Client: How does an antibody grip a mostly helical surface where hydrophobic side chains sit among charges of both signs? My target is a DUF6455 family protein from Sedimentitalea.

Target: MGIFSNLYKSTDLVNGMADRLCVGMSEFISQNPERYAPLLRTMAIKCTGCSAQADCHRLQGRSMHLDKAPMYCVNKTTLDALRQR

Starting Fv: VH: EVQLQESGPSLVKPSQTLSLTCSVTGDSITSSLWSWIRKFPGNKLEYMGYISPSGITFYHPSLKSRISITRDTSKNQHYLQLSSVTTEDTATYYCANDDKDYWGEGTLVTVSA VL: DIVLTQSPATLSVTPGDSVSLSCRASQSVLKLLHWYQQKSHESPRLLIKYASTLESGIPSRFSGSGSGTDFTLSINSVETEDFGMYFCQQNLYDPKTFGGGTKLEIK

Computed backbone of the complex, before any changes:
Amino acid sequence: MGIFSNLYKSTDLVNGMADRLCVGMSEFISQNPERYAPLLRTMAIKCTGCSAQADCHRLQGRSMHLDKAPMYCVNKTTLDALRQR
Amino acid sequence: EVQLQESGPSLVKPSQTLSLTCSVTGDSITSSLWSWIRKFPGNKLEYMGYISPSGITFYHPSLKSRISITRDTSKNQHYLQLSSVTTEDTATYYCANDDKDYWGEGTLVTVSA
Amino acid sequence: DIVLTQSPATLSVTPGDSVSLSCRASQSVLKLLHWYQQKSHESPRLLIKYASTLESGIPSRFSGSGSGTDFTLSINSVETEDFGMYFCQQNLYDPKTFGGGTKLEIK
């Protein structure tokens, strides 16, 4: 857990997943940082507690586009909801 | 009004475990992200780690083998333990609410033989 | 770790002067850059959040600008109560990191 939990930055995993889902987190934060920066922070904290970071990283390495967040993603509900906006 | 108060020993011997308590009044510790920060001599600030509302912890990689952040929600307190201290751990230690930016008063801990 | 480089290290001014303090991040932190003031024997006080949003209760002579890697804290017409340390802090990546600080001294 500890050794492998340091291999990936949680913020990079969240932003990478958001990119594959066409969720423009940097654009949301640029336009309304008080609303979207805490949301990104919350997602990154959840990802820090996640045991599936390696699976997430591998999926991102092989896929440039996703229609939905994978079922193992602790941020699936939030990311999928942001995608449909 | 929210108040944060650090408590614990001001002097710790090398190789011992530094243990600090943050007592919170005026807010629930399960509603926010709570952290420990320290300020070294020379005005360098270091974010040590946090505990989230759901109990997820994060620790600075340089401290990871020596640090523990825990909480007791019934006492509305969170705790820092830093093991195997050296004189380089001499600092003022702050507890903080990261979400609402409340800081405790800080407590100076000196590590000396 | 994201390194935040603050300049200058020390800034000596006369009350009434306007000043700018620089913070440069080693990689983009978007707008998740915050400015703190710390006076002697006090805890840090948040001045500016999200690069440019003035915290409630902070005098309007303080302002912030920037995004990405280059950020500025400006103080219009410095008052004697403003001297002390100023730190920038990023909250995009864990661990959160602080700049080395700028000491504002009143001549």

Consultant: It has to cover nonpolar patches while accommodating the charges. Here VH packs against I45, while VL covers I29 and A37 and meets D12 and R41. Binder residues carry VH or VL, bare residues are the target's, and numbering is sequential along each chain. All structures and outcomes here are a model's predictions, unverified by measurement.

Client: What about VL L30M/T53I? The leucine rests on I29, and the threonine grazes E34.

Consultant: The predicted effect is positive, making this the parent sequence. VL M30 shifts to S26, VL I53 packs against E34, and VL K49 gains a salt bridge to E34. Better contact around that glutamate may explain it, though neither substitution is isolated.

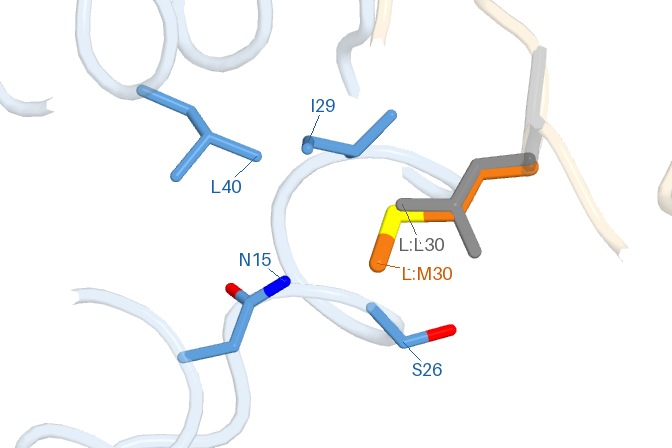
VL L30M near S26 and I29, with the old side chain gray, the new orange and target residues blue. Only one of the repeated predictions is pictured each time, with dashes for its possible hydrogen bonds; some don't hold up in repeat predictions, and the text doesn't count them.

Client: And VL Y50W/L92Y? The tyrosine covers P33, E34, A37 and P38; the leucine touches T11 and hydrogen-bonds to it through its backbone.

Consultant: Predicted affinity increases, and both are kept. VL W50 covers P33, A37 and P38. VL Y92 retains the T11 contacts, reaches L40 and hydrogen-bonds to N15. Broader aromatic packing plausibly outweighs losing the VL K49 salt bridge.

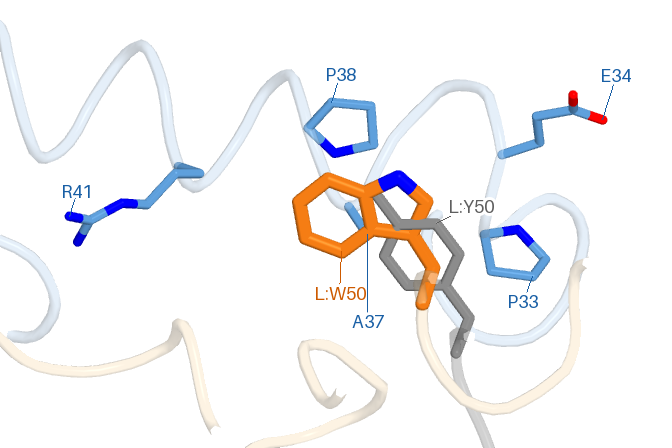
VL Y50W beside P33, A37 and P38.

Client: VH S52 brushes I45, while VL Y93 lies against K9, T11 and D12, hydrogen-bonding to D12. What does VH S52G with VL Y93W do?

Consultant: It scores far below the parent sequence. The glycine has no stable contact, and the tryptophan keeps only T11. Losing the tyrosine's bond to D12 is a likely cost, though glycine could also loosen its loop.

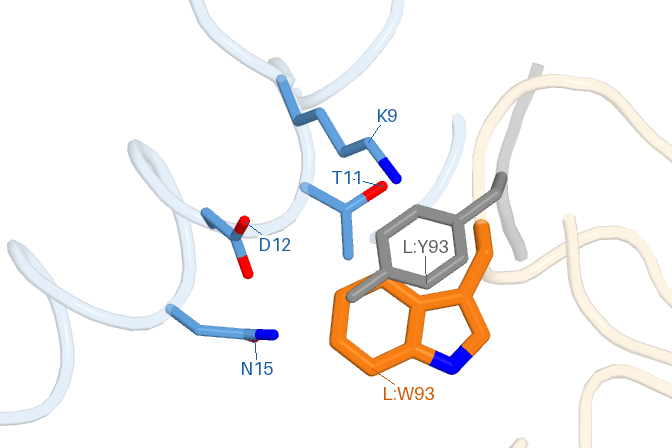
VL Y93W with K9, T11 and D12.

Client: How about VL Y93V/D94P, replacing that tyrosine and the aspartate paired with R41?

Consultant: It is predicted to bind far worse, with no reliable binding geometry. Neither side chain can supply the old polar interactions, and proline may distort CDR-L3.

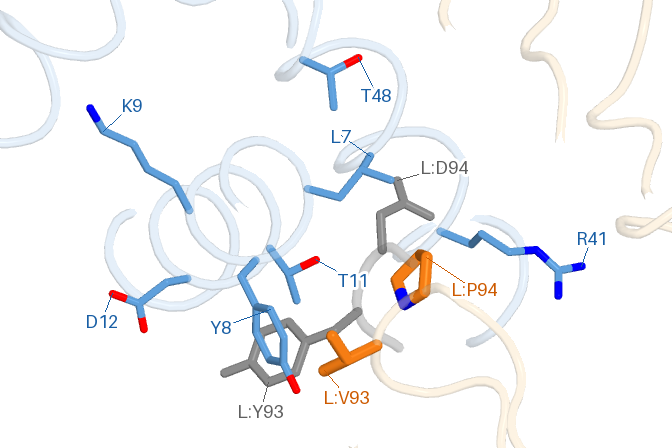
VL Y93V/D94P near D12 and R41.

Client: Consider VL M30L/S52D/Y92L. The methionine touches S26, the serine skims P33, and the tyrosine meets T11, N15 and L40.

Consultant: This design underperforms in silico. VL L30 returns to I29, and VL D52 remains marginal. VL L92 holds T11 and L40 but loses N15. The missing aromatic ring may matter, although the added charge could contribute.

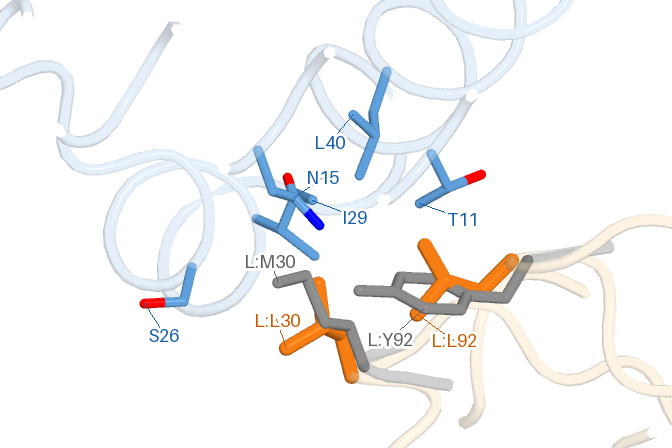
VL M30L/Y92L with T11, N15, I29 and L40.

Client: What of VH I56A with VL Y92F/D94N? The isoleucine covers T48 and G49, the tyrosine bonds to N15, and the aspartate pairs with R41.

Consultant: Predicted affinity is essentially unchanged, so the parent sequence stays. VH A56 loses contact, and VL F92 keeps T11 and L40 without N15. VL N94 hydrogen-bonds to R41, which also gains a salt bridge from VH D98 and a backbone hydrogen bond from VL N91. These gains may offset the losses.

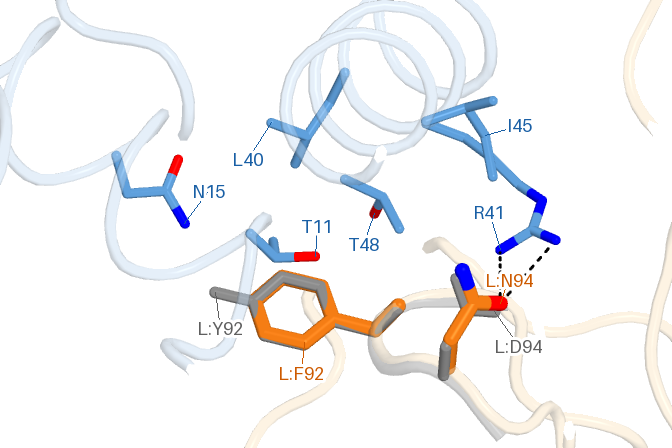
VL Y92F/D94N near N15, L40 and R41.

Client: And VH D101F with VL M30L/K96V? The aspartate has no lasting contact, the methionine touches S26, and the lysine sits near R41.

Consultant: It outperforms the parent sequence in silico and replaces it. VL L30 spans S26 and I29, VL V96 only grazes R41, and VH F101 stays off the target. VL N91 gains a backbone hydrogen bond to R41. Relief of charge repulsion is a plausible cause, though not separately tested.

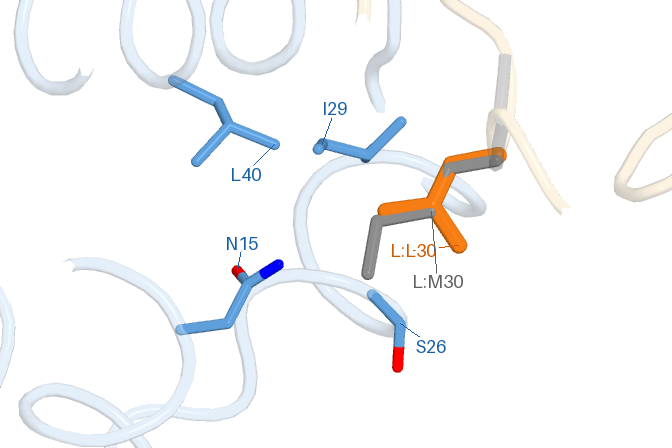
VL M30L beside S26 and I29.

Client: What happens with VL L30M/Y92W/V96M? That replaces the leucine on S26 and I29, the tyrosine on T11, N15 and L40, and the valine near R41.

Consultant: Predicted affinity decreases sharply. VL M30 meets I29 and L40, and VL M96 hardly reaches R41. VL W92 extends to A44 but loses the hydrogen bonds to T11 and N15, while VL Y93 loses its bond to D12. The bulkier ring may displace the loop.

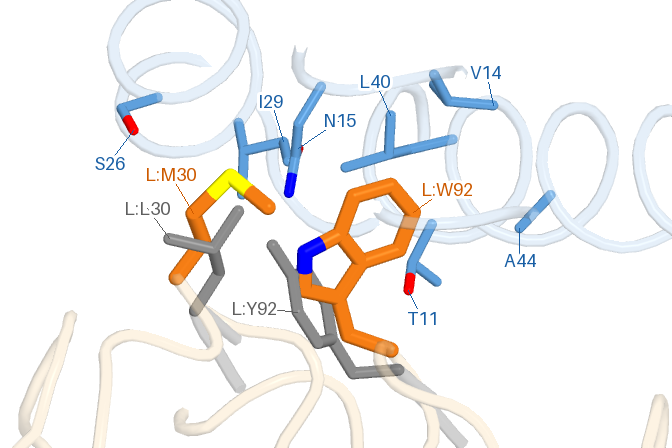
VL L30M/Y92W with T11, I29, L40 and A44.

Client: Suppose VL Y92 and the aspartate paired with R41 change instead, as VL Y92G/D94F?

Consultant: The predicted effect is strongly negative. VL G92 keeps just the backbone bond to T11. VL F94 meets I45, which VH Y50 no longer covers. R41 finds VH D98 and VH D99 as partners, so lost packing seems a likelier cause than an unpaired charge.

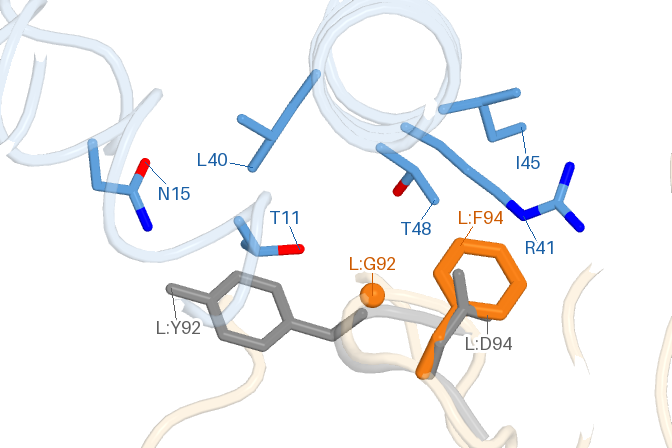
VL Y92G/D94F near T11, R41 and I45.

Client: How does VH Y50R/S52K with VL I53F fare? The tyrosine rests on I45, the serine brushes it, and the isoleucine meets E34.

Consultant: It falls far below the parent sequence, and the model cannot place it with confidence. Two positive charges probably suit hydrophobic I45 poorly, especially with R41 and K46 nearby, but no contacts confirm this.

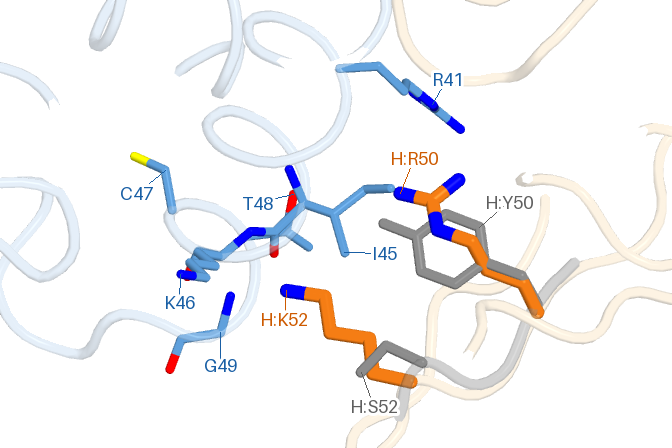
VH Y50R/S52K near R41, I45 and K46, overlaid on the parent sequence's pose.

Client: What comes of VL K49N/Y93N/V96E? The framework lysine skims E34, the tyrosine lies against K9 and T11 and bonds to D12, and the valine grazes R41.

Consultant: It is predicted to bind much worse, and its position on the target is uncertain. Asparagine is probably too short to stand in for the tyrosine, though the two charge changes could also contribute.

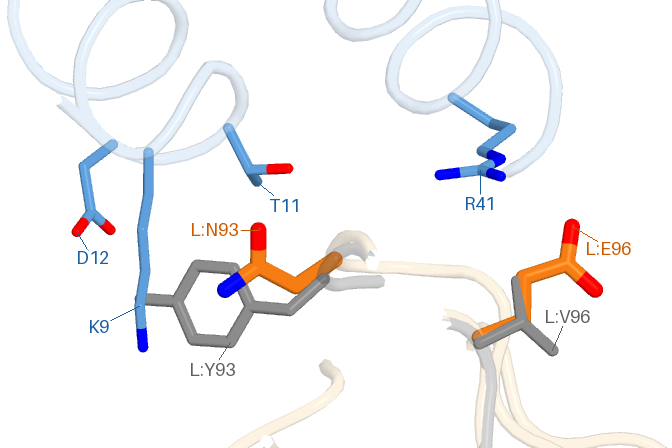
VL Y93N/V96E near K9, T11, D12 and R41, overlaid on the parent sequence's pose.

Client: What about VH Y50V with VL L32T, replacing the tyrosine on I45 and a leucine on A37?

Consultant: This design underperforms heavily in silico. VH V50 scarcely reaches R41 and I45, and VL T32 only skims I29 and A37. Both smaller side chains probably leave gaps, despite new contacts such as VH Y47 bonding to R41.

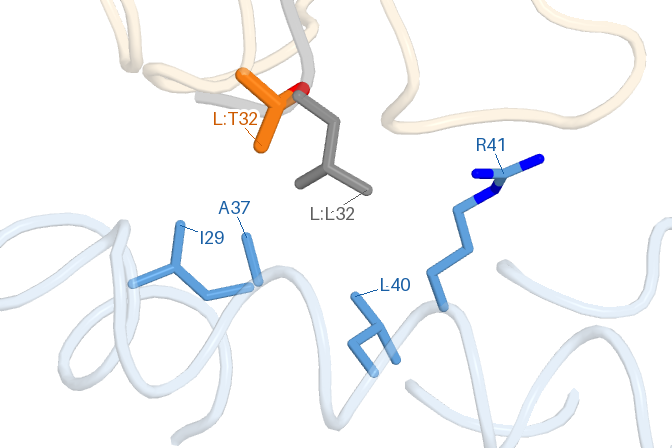
VL L32T beside I29 and A37.

Client: And VH I56V with VL L32S/I53V? VH I56 covers T48 and G49, VL L32 covers A37, and VL I53 meets E34.

Consultant: Predicted affinity decreases. VH V56 keeps only G49, VL S32 has little hold on A37, and VL V53 retains E34. Reduced nonpolar contact likely outweighs a new salt bridge between VH D98 and R41.

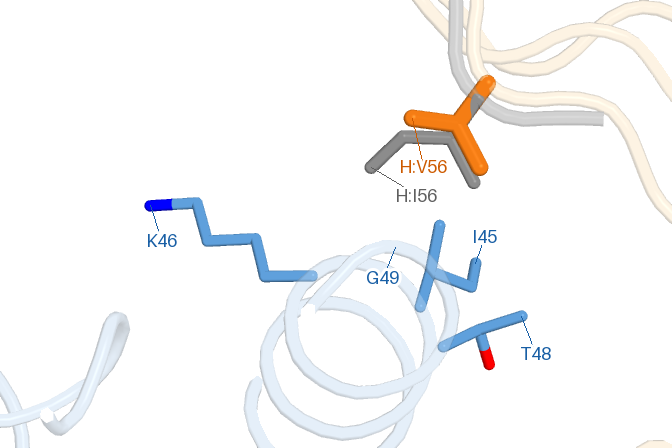
VH I56V beside I45, T48 and G49.

Client: What does VL L32V/N91Y do? The leucine sits on A37; the asparagine lies against R41 and bonds to it through its backbone.

Consultant: It is predicted to bind worse. VL V32 still covers A37, and VL Y91 both touches and hydrogen-bonds to R41. VL K31 loses I29, but other contacts appear, so the cause is unclear.

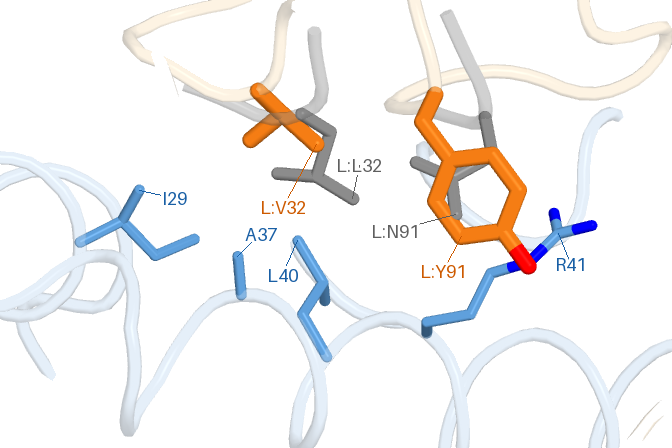
VL L32V/N91Y near A37 and R41.

Client: How about VL L30F/L32G/I53V? The first leucine spans S26 and I29, the second covers A37, and the isoleucine meets E34.

Consultant: It scores far below the parent sequence and has no dependable docked arrangement. Glycine removes the side chain over A37 and phenylalanine might crowd its neighbours, but both explanations are conjecture.

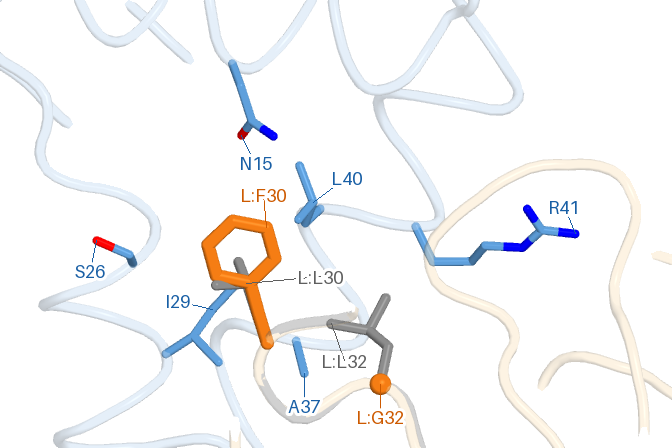
VL L30F/L32G near S26, I29 and A37, overlaid on the parent sequence's pose.

Client: And VH L33I with VL N91D/V96Y? The leucine touches I45, the asparagine holds R41, and the valine grazes it.

Consultant: The predicted effect is negative. VH I33 keeps I45, and VL Y96 lies against R41. That arginine forms salt bridges with VL D91 and VH D98 but loses VL D94. The contacts don't readily explain the decline; burying extra charge may be costly.

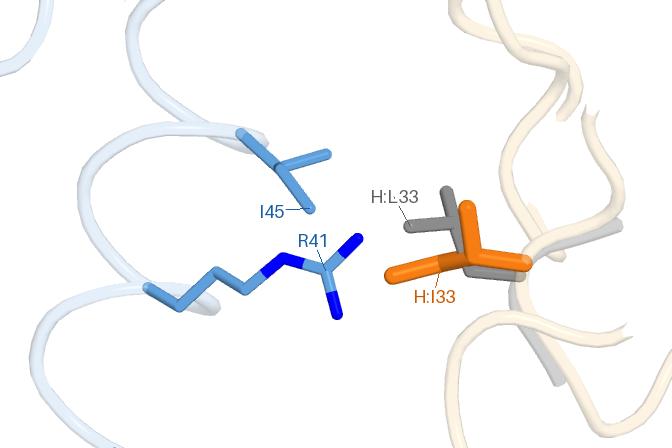
VH L33I beside R41 and I45.

Client: Which design comes out best overall?

Consultant: The one carrying VH D101F and VL Y50W/T53I/L92Y/K96V, with VL L30 restored. It is predicted to bind far better than the start, with a confidently modelled interface.

Final Fv: VH: EVQLQESGPSLVKPSQTLSLTCSVTGDSITSSLWSWIRKFPGNKLEYMGYISPSGITFYHPSLKSRISITRDTSKNQHYLQLSSVTTEDTATYYCANDDKFYWGEGTLVTVSA VL: DIVLTQSPATLSVTPGDSVSLSCRASQSVLKLLHWYQQKSHESPRLLIKWASILESGIPSRFSGSGSGTDFTLSINSVETEDFGMYFCQQNYYDPVTFGGGTKLEIK

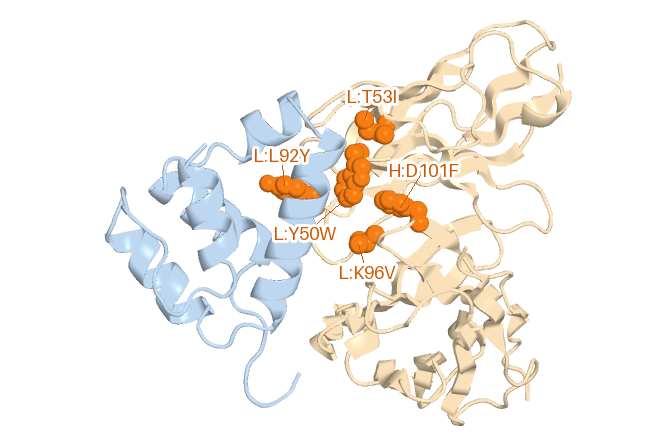
The final complex, with the target pale blue, the binder pale orange and side chains changed from the start as orange spheres.

Client: So what does this target want from a binder?

Consultant: The predictions favor a tyrosine-sized ring at VL 92 against T11 and L40, and tyrosine at VL 93 for D12. Around R41, they favor polar partners at VL 91 and VL 94 and a small neutral residue at VL 96. Nonpolar cover comes from VL L30, VL L32, VL W50 and VL I53 along S26 to P38, and from VH L33, VH Y50 and VH I56 over I45 to G49. They disfavor shrinking VL L32 or VH Y50, tryptophan at VL 92 or VL 93, and positive charge near R41 or I45. Because the substitutions come in groups, each single-position preference remains an inference.